Scientist: The target is a DUF2199 domain-containing protein from unclassified Polaromonas, and the binder is a 72-residue minibinder. Here are the two chains.
Target: MPYQCAHCGNTHDELPRYFMWNAPETDRGRVIDVEEDSKSMCHAADNQFFVHCEIELPLAETEGDPLGCICWVEVSQSDYQRLLHFRENEDSTPDYADWVEGKLANPVQGVAHSYGTRVKFEVIKGDPTPYIKWVAPGTAVAAILASGVSMDFWHDVAAGRLRP
Starting binder: RFFSFDEEFDALSDDSLNDFDDFRVMLSDFMGDGYDDDEARALYAAFRNMVENDGLPALDAFFKLKRELRAQ

This is the structural model for those sequences.
């Protein structure tokens, strides 16, 4: 359904609800060269290890209509290796007991200074894109998750990202 | 140096969920490869019910389905 933008006055087609980063980046926005070890898991030559995760931003005005970001999370080598072993034995093991901590290797769209935010994600059997369940307090990402986001925020993220 | 996001960054589209073949790709990418054909068809039916009977946009229905599976 077309959406008339209050900020620019143009009519847009239906706004996208989910965005995805295809590769992790440096803090300057440069794509990191990686090698895939498993679906949604990759590493770089400089002893960096990444997991593709999902974070959803609740909309304050509506129930159940989040803005989603699928982004890479840098994790420690030891956590990365444990996760790979867990995935190799999925059928025979209980659920992974501990959340895994890492830091965002991509920004969250529309959230300034979000790169490198400390996060934790829940590991679930068979899920290639784990859900981020915890974000470090006092960060811009934590503030947005606590308050929810507005339709103005939604418009800025979605409309700005649809243009080449 | 400033890098553009438009090559490494995608907006997901409802067009990624137009039919069962599209759904199967999304299932593999976001829920995993552990679903045989019968299981994938059952999930697709649940997804279609959300879109057709609950009135959800396709991406909302898909990620709601994922959230439900992850909550079990």
């Amino acid at each position: 359904m077309p959406y008339q933008c209050a900020h620019c006055g143009n009519t847009h087609d239906e706004l996208p609800r989910y965005f995805m980063w295809n590769a992790p980046e440096t803090d300057r926005g440069r794509v990191i060269d990686v090698e895939e070890d498993s679906k949604s898991m990759c590493h770089a030559a400089d002893n960096q290890f990444f997991v593709h995760c999902e974070i959803e931003l609740p909309l304050a005005e509506t129930e159940g209509d989040p803005l989603g970001c699928i982004c890479w999370v840098e994790v420690s080598q030891s956590d990365y290796q444990r996760l790979l072993h867990f995935r190799e034995n999925e059928d025979s093991t209980p659920d992974y007991a501990d959340w895994v901590e890492g830091k965002l290797a991509n920004p969250v769209q529309g959230v300034a200074h979000s790169y490198g935010t400390r996060v934790k994600f829940e590991v679930i059997k068979g899920d290639p894109t784990p859900y981020i369940k915890w974000v470090a307090p006092g960060t811009a990402v934590a503030a947005i998750l606590a308050s929810g986001v507005s339709m103005d925020f939604w418009h800025d993220v979605a409309a700005g990202r649809l243009r080449p | 140096r400033f890098f553009s996001f438009d090559e490494e960054f995608d907006a997901l589209s409802d067009d990624s969920l137009n039919d069962f073949d599209d759904f199967r790709v999304m299932l593999s990418d976001f829920m995993g490869d552990g679903y045989d054909d019968d299981e994938a068809r059952a999930l697709y039916a649940a997804f279609r019910n959300m879109v057709e009977n609950d009135g959800l946009p396709a991406l909302d229905a898909f990620f709601k389905l994922k959230r439900e599976l992850r909550a079990q």
How does the starting design sit on the target?

Colleague: It lays an edge strand beside a target strand and presses two helices down nearby. Binder F9, D10 and A11 run along target Y18, F19, M20 and W21, with backbone hydrogen bonds from D10 to M20 and from L12 to Y18. On helix 1, D29 pairs with target K39, and F30 meets I70 and T129. Helix 3 brings F63 against Y18 and E54, while K66, R67 and R70 face the acidic residues E54, E56 and D127. Every structure and outcome we discuss is a model's prediction, not a measurement, so experiments could disagree.

Scientist: That makes the starting design the current lead. The first candidate changes helix 3 with K66->Y. What happens?

Colleague: Computed binding goes down by a large margin, so the lead stays. K66 forms salt bridges with target E54 and D127 and hydrogen bonds to T129, including its backbone. With Y66, the model finds no placement it trusts. A likely reason is that tyrosine has no positive charge to offer those two acids.

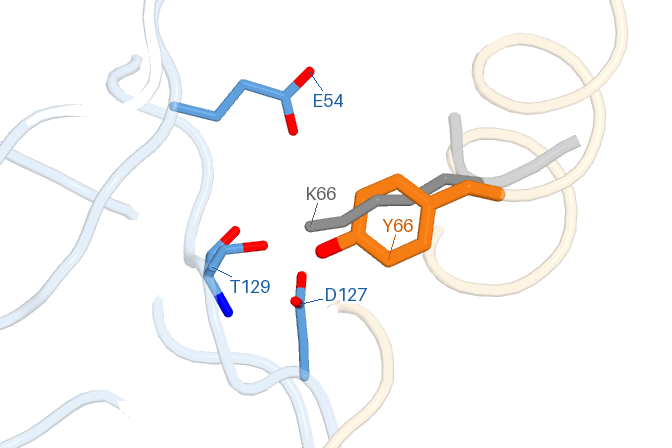
K66->Y on the binder, laid onto the earlier pose, with the old side chain in gray, the new one in orange and target residues E54, D127 and T129 in blue. Each close-up shows one of several predicted models, with close polar atoms joined by dashes; the discussion ignores those that don't recur across predictions.

Scientist: One turn earlier on that helix, how does F63->H do?

Colleague: It is a far poorer predicted binder, and the lead is unchanged. F63 rests against target Y18 and E54, but the H63 version has no dependable pose. Histidine is smaller and more polar than phenylalanine, which probably suits this contact less well.

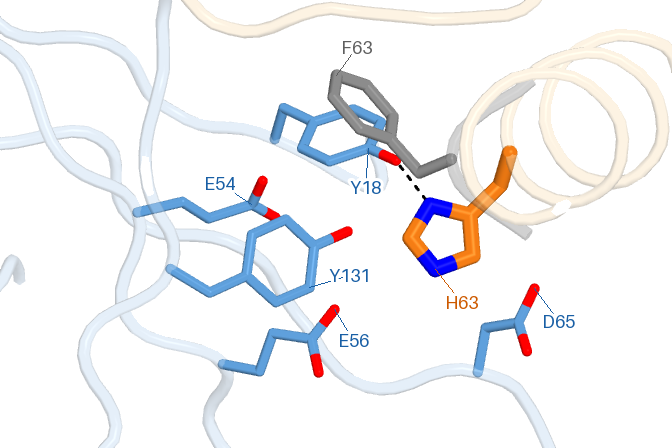
F63->H on the binder, with target residues Y18, E54, E56, D65 and Y131.

Scientist: The following candidate has three substitutions at once: F3->P in the N-terminal loop, D10->R in the strand and F30->M in helix 1.

Colleague: The modelled interaction gets much weaker, and none of the three is kept. F3 has no steady target contact to lose. D10 bonds to M20 through its backbone and also to N22, while F30 touches I70 and T129. Confidence in the pose disappears, and because the three came together, the blame can't be assigned.

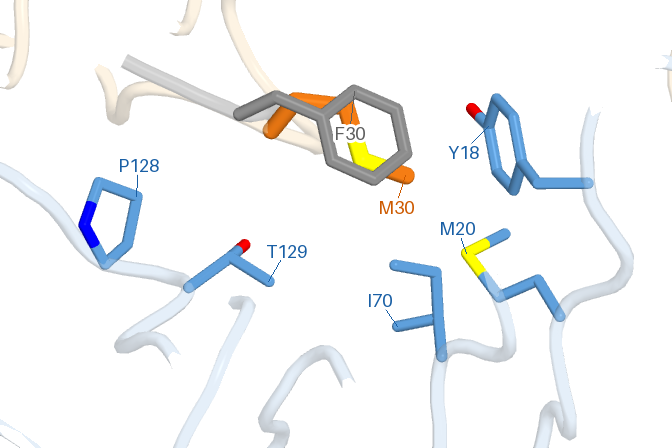
F30->M on the binder, with target residues Y18, M20, I70, P128 and T129.

Scientist: Back to the lead, with F9->W in the strand.

Colleague: Computed binding is about level, so the lead stays. F9 sits on target F19, M20, W21 and Q109. W9 keeps all of those except M20 and reaches R161, where its backbone also forms a hydrogen bond. Both side chains are large and aromatic, which may be why the swap is tolerated.

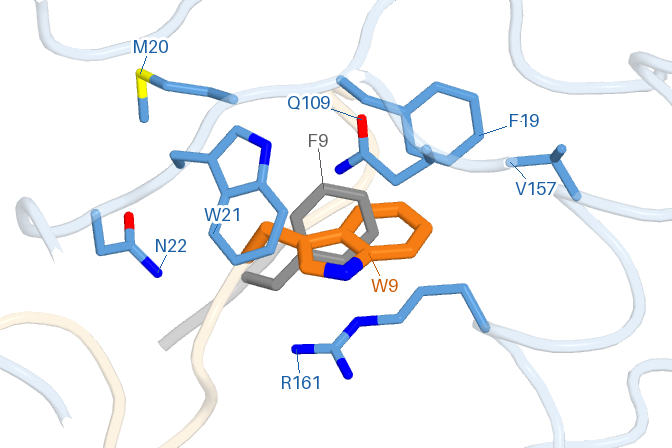
F9->W on the binder, with target residues F19, M20, W21, N22, Q109, V157 and R161.

Scientist: What about G32->Q, in the loop after helix 1?

Colleague: That is a much poorer predicted binder, and G32 remains. The glycine only grazes target G126 and P128, yet with Q32 the model can't place the binder confidently. Glutamine adds bulk where there was no side chain, so crowding is a plausible cause.

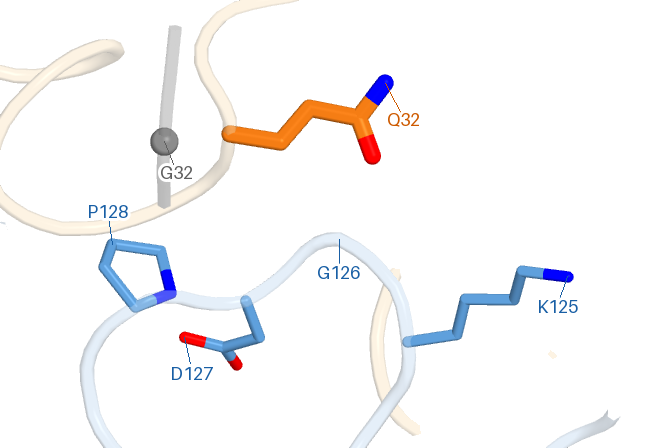
G32->Q on the binder, with target residues K125, G126, D127 and P128.

Scientist: And R67->Y, on helix 3?

Colleague: The modelled interaction weakens greatly, so R67 stays. This arginine lies against target E56 and forms a salt bridge with it. No reliable pose survives with Y67, perhaps because the positive charge facing E56 is gone.

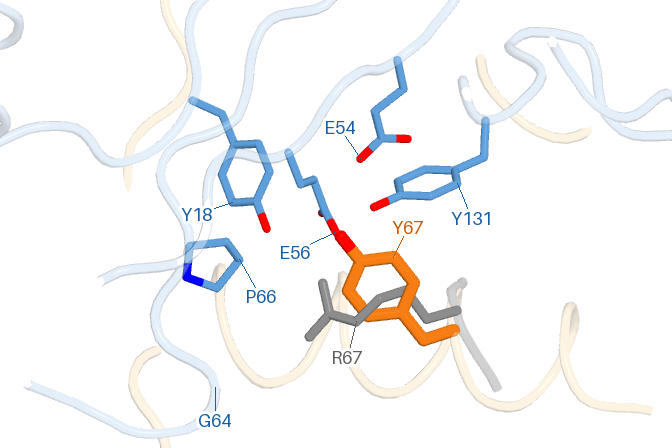
R67->Y on the binder, laid onto the earlier pose, with target residues Y18, E54, E56, G64, P66 and Y131.

Scientist: Now L12->E, just past the strand.

Colleague: No real change in computed binding, and the lead holds. That is despite L12 losing its contacts with target Y18 and M20, including the backbone hydrogen bond to Y18. E12 has no steady contact, and the whole pose shifts. E8 lets go of N22 and V31, while D29, F30 and D60 gain contacts with K39, H52 and P16. Those gains may offset the losses, though the contacts can't prove it.

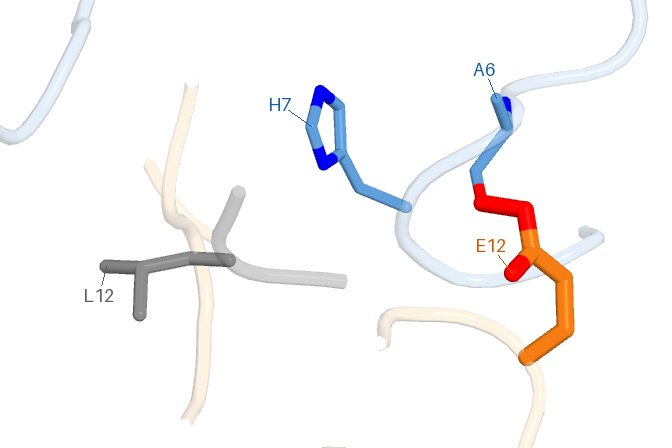
L12->E, with the old binder laid onto the new pose, and target residues A6 and H7.

Scientist: How does E8->L fare, at the start of the strand region?

Colleague: Computed binding drops sharply, so E8 stays. E8 shares a backbone hydrogen bond with target N22 and touches V31. With L8, the model has no trustworthy pose. The contacts don't explain why, since leucine could in principle make both.

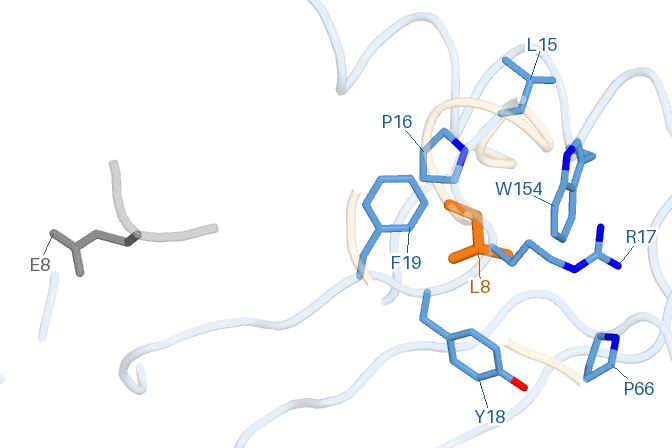
E8->L on the binder, laid onto the earlier pose, with target residues L15, P16, R17, Y18, F19, P66 and W154.

Scientist: Near the end of helix 3, what does R70->P do?

Colleague: It comes out as an equal predicted binder, so the lead does not move. R70 has salt bridges with target E54 and D127 and also touches I124 and Y131. P70 has no steady contact at all. The model seems to put little value on that arginine, perhaps because K66 already serves the same two acids.

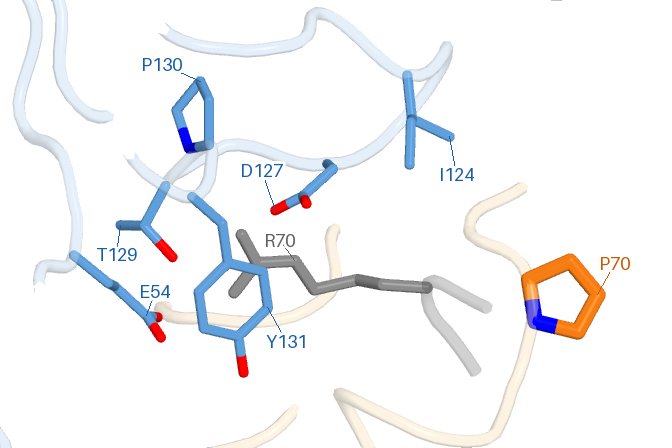
R70->P on the binder, with target residues E54, I124, D127, T129, P130 and Y131.

Scientist: Same position, but R70->Y?

Colleague: This one is a better predicted binder and becomes the current lead, so Y70 is carried forward. It gives up the salt bridges but lies against target I124, G126 and D127, and its side chain hydrogen-bonds to the backbone of G126. Nearby, A71 picks up Y131. An aromatic ring with a hydroxyl probably suits this mix of greasy and polar surface.

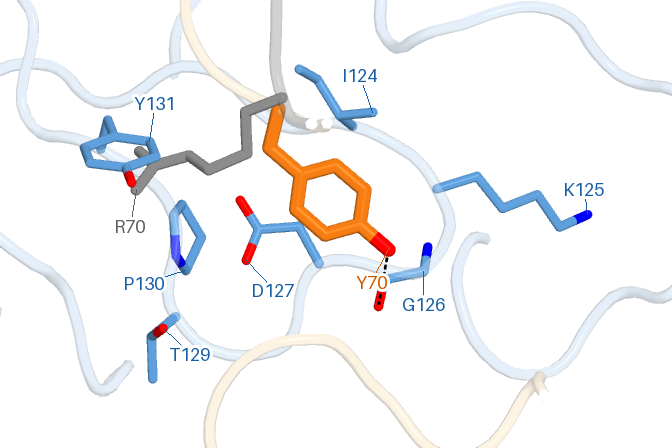
R70->Y on the binder, with target residues I124, K125, G126, D127, T129, P130 and Y131.

Scientist: Building on Y70, what does A71->E do?

Colleague: The modelled interaction gets weaker, and A71 stays. E71 still touches target Y131, but it also brings a negative charge close to E56. Repulsion between like charges is the likely cost.

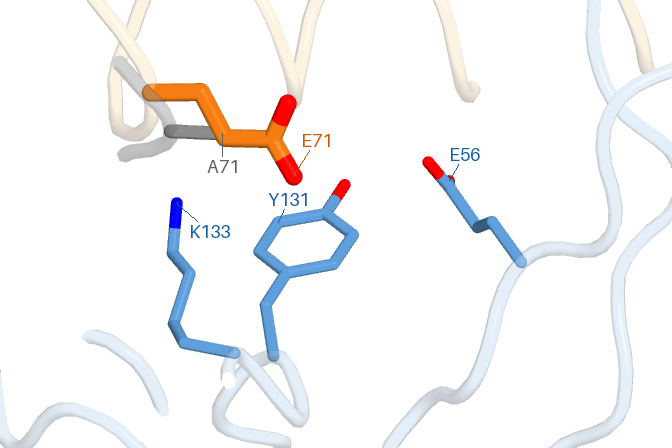
A71->E on the binder, with target residues E56, Y131 and K133.

Scientist: And M31->I, at the end of helix 1?

Colleague: Computed binding goes up, so I31 joins Y70 in the lead. Residue 31 itself touches the target only lightly, before and after, around G126 and P128. The visible gains are next door: the backbone of F30 bonds to T129, and Y70 reaches the backbone of D127. A71 loses Y131. The substitution may help by settling its neighbours, but that is only an inference.

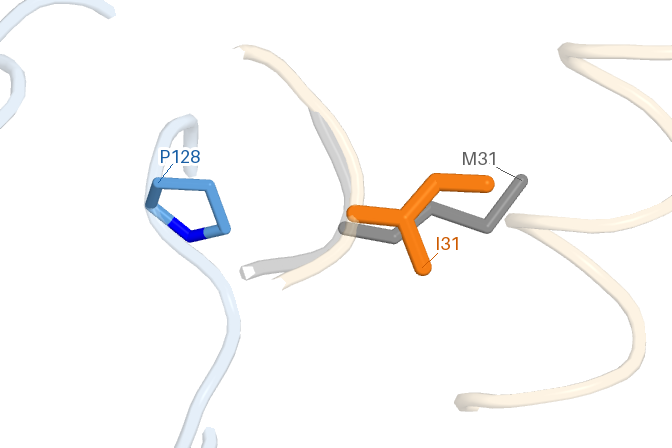
M31->I on the binder, with target residue P128.

Scientist: Another triple: D10->Y, D29->N and K66->R.

Colleague: It is a far poorer predicted binder, and all three are dropped. In the lead, D10 bonds to target M20 and N22, D29 pairs with K39, and K66 serves E54, D127, T129 and Y131. The confident pose vanishes. K66->R keeps the positive charge and D29->N removes a negative one, but the combination can't show which change does the harm.

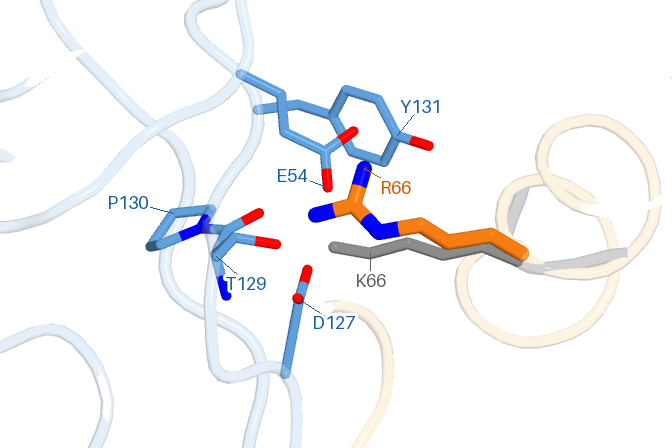
K66->R on the binder, laid onto the earlier pose, with target residues E54, D127, T129, P130 and Y131.

Scientist: F63 again, now as F63->A?

Colleague: Computed binding falls steeply, and F63 stays. In this lead it covers target Y18, E54 and I70, whereas A63 leaves the model without a settled pose. Alanine is probably too small to fill the space.

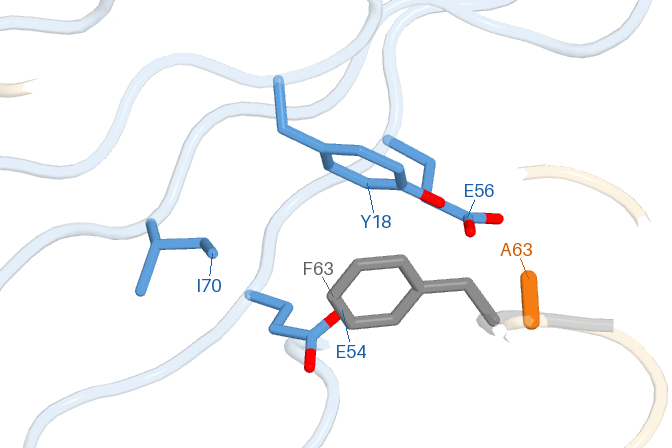
F63->A on the binder, with target residues Y18, E54, E56 and I70.

Scientist: And E8 again, as E8->P on its own?

Colleague: The modelled interaction is weaker, though the pose survives; the lead is unchanged. P8 keeps its contact with target W21 but loses V31 and the backbone hydrogen bond to N22. D10 loses its own bond to N22 as well. Losing those polar contacts fits the decline.

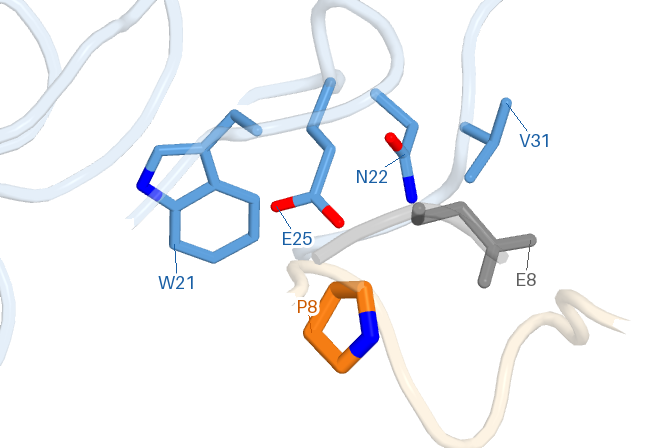
E8->P on the binder, with target residues W21, N22, E25 and V31.

Scientist: What about F30->A, in helix 1?

Colleague: Much weaker modelled binding, so F30 stays. Its ring sits on target M20 and I70, and its backbone bonds to T129. With A30 there is no pose to rely on, most likely because a large greasy side chain has been cut down to a small one.

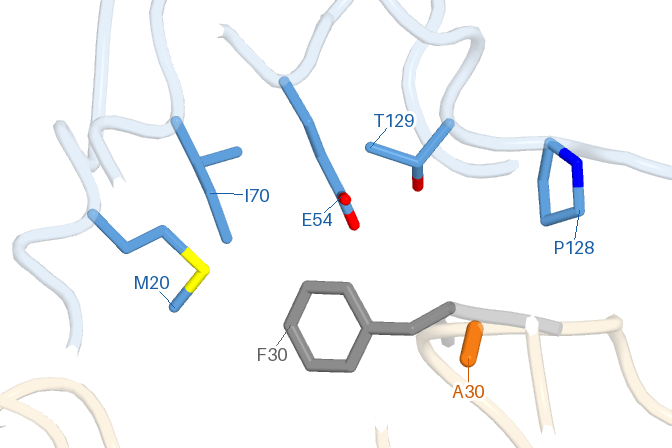
F30->A on the binder, with target residues M20, E54, I70, P128 and T129.

Scientist: Now E8->P together with D10->R and L59->I.

Colleague: This trio is a better predicted binder, and all three enter the lead. P8 and R10 keep their backbone bonds to target N22 and M20, and I59 still meets Y18. S28 and D33 gain K39, and R67 gains Y131's neighbour in the acidic patch, E56. E8->P alone was poorer, so the benefit must depend on D10->R, L59->I or the combination; nothing separates them.

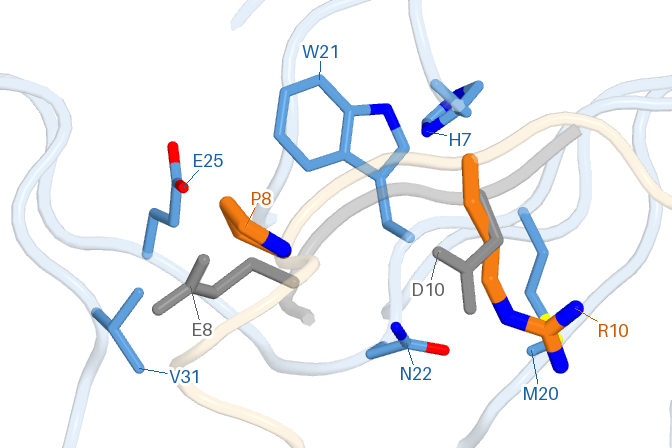
E8->P and D10->R on the binder, with target residues H7, M20, W21, N22, E25 and V31.

Scientist: And on that lead, Y70->E?

Colleague: Computed binding drops heavily, so Y70 stays. Y70 had touched target I124 and D127 and bonded to the backbones of G126 and D127. E70 meets Y131 instead and sits near D127, where two negative charges probably repel. S28 and D33 also lose bonds to K39.

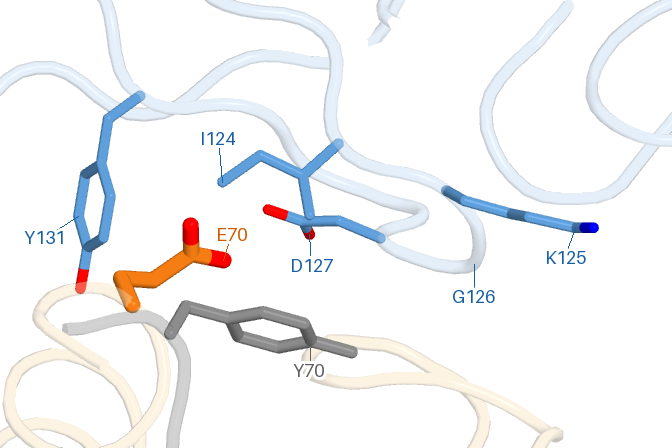
Y70->E on the binder, with target residues I124, K125, G126, D127 and Y131.

Scientist: So which design finishes as the best?

Colleague: The lead carrying E8->P, D10->R, M31->I, L59->I and R70->Y. It is predicted to bind far better than the starting design, with a confident interface.
Final binder: RFFSFDEPFRALSDDSLNDFDDFRVMLSDFIGDGYDDDEARALYAAFRNMVENDGLPAIDAFFKLKRELYAQ

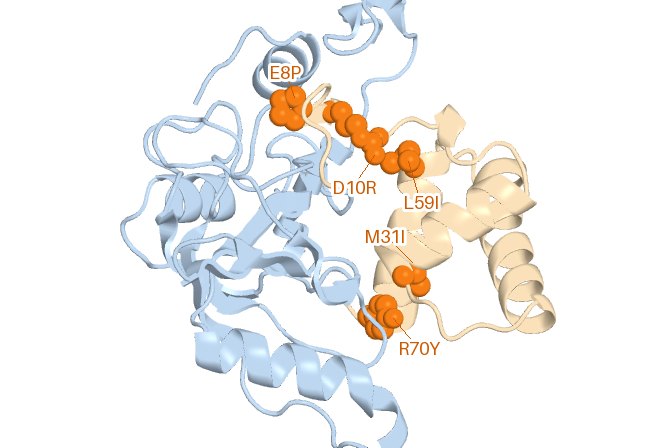
The whole final complex, with the target in pale blue, the binder in pale orange and the side chains that differ from the start as orange spheres.

Scientist: What does this target want from a binder, then?

Colleague: The predictions favor large, greasy side chains at 63 and 30: F63 covers target Y18, E54 and I70, and F30 covers M20 and I70. Alanine fails at both. Position 9 accepts either phenylalanine or tryptophan. Opposite the target's acids, they favor positive charge at 66 and 67, where tyrosine fails; whether arginine could replace K66 is unsettled, because it was tried only alongside other changes. At 70, tyrosine does best, arginine and proline are level, and glutamate is poor. Avoid adding negative charge at 70 or 71, close to D127 and E56. Keep G32 free of a bulky side chain, and prefer isoleucine at 31. D29 opposite K39 looks sensible, but it was never tested alone. Treat P8, R10 and I59 as a set, since proline at 8 does worse by itself.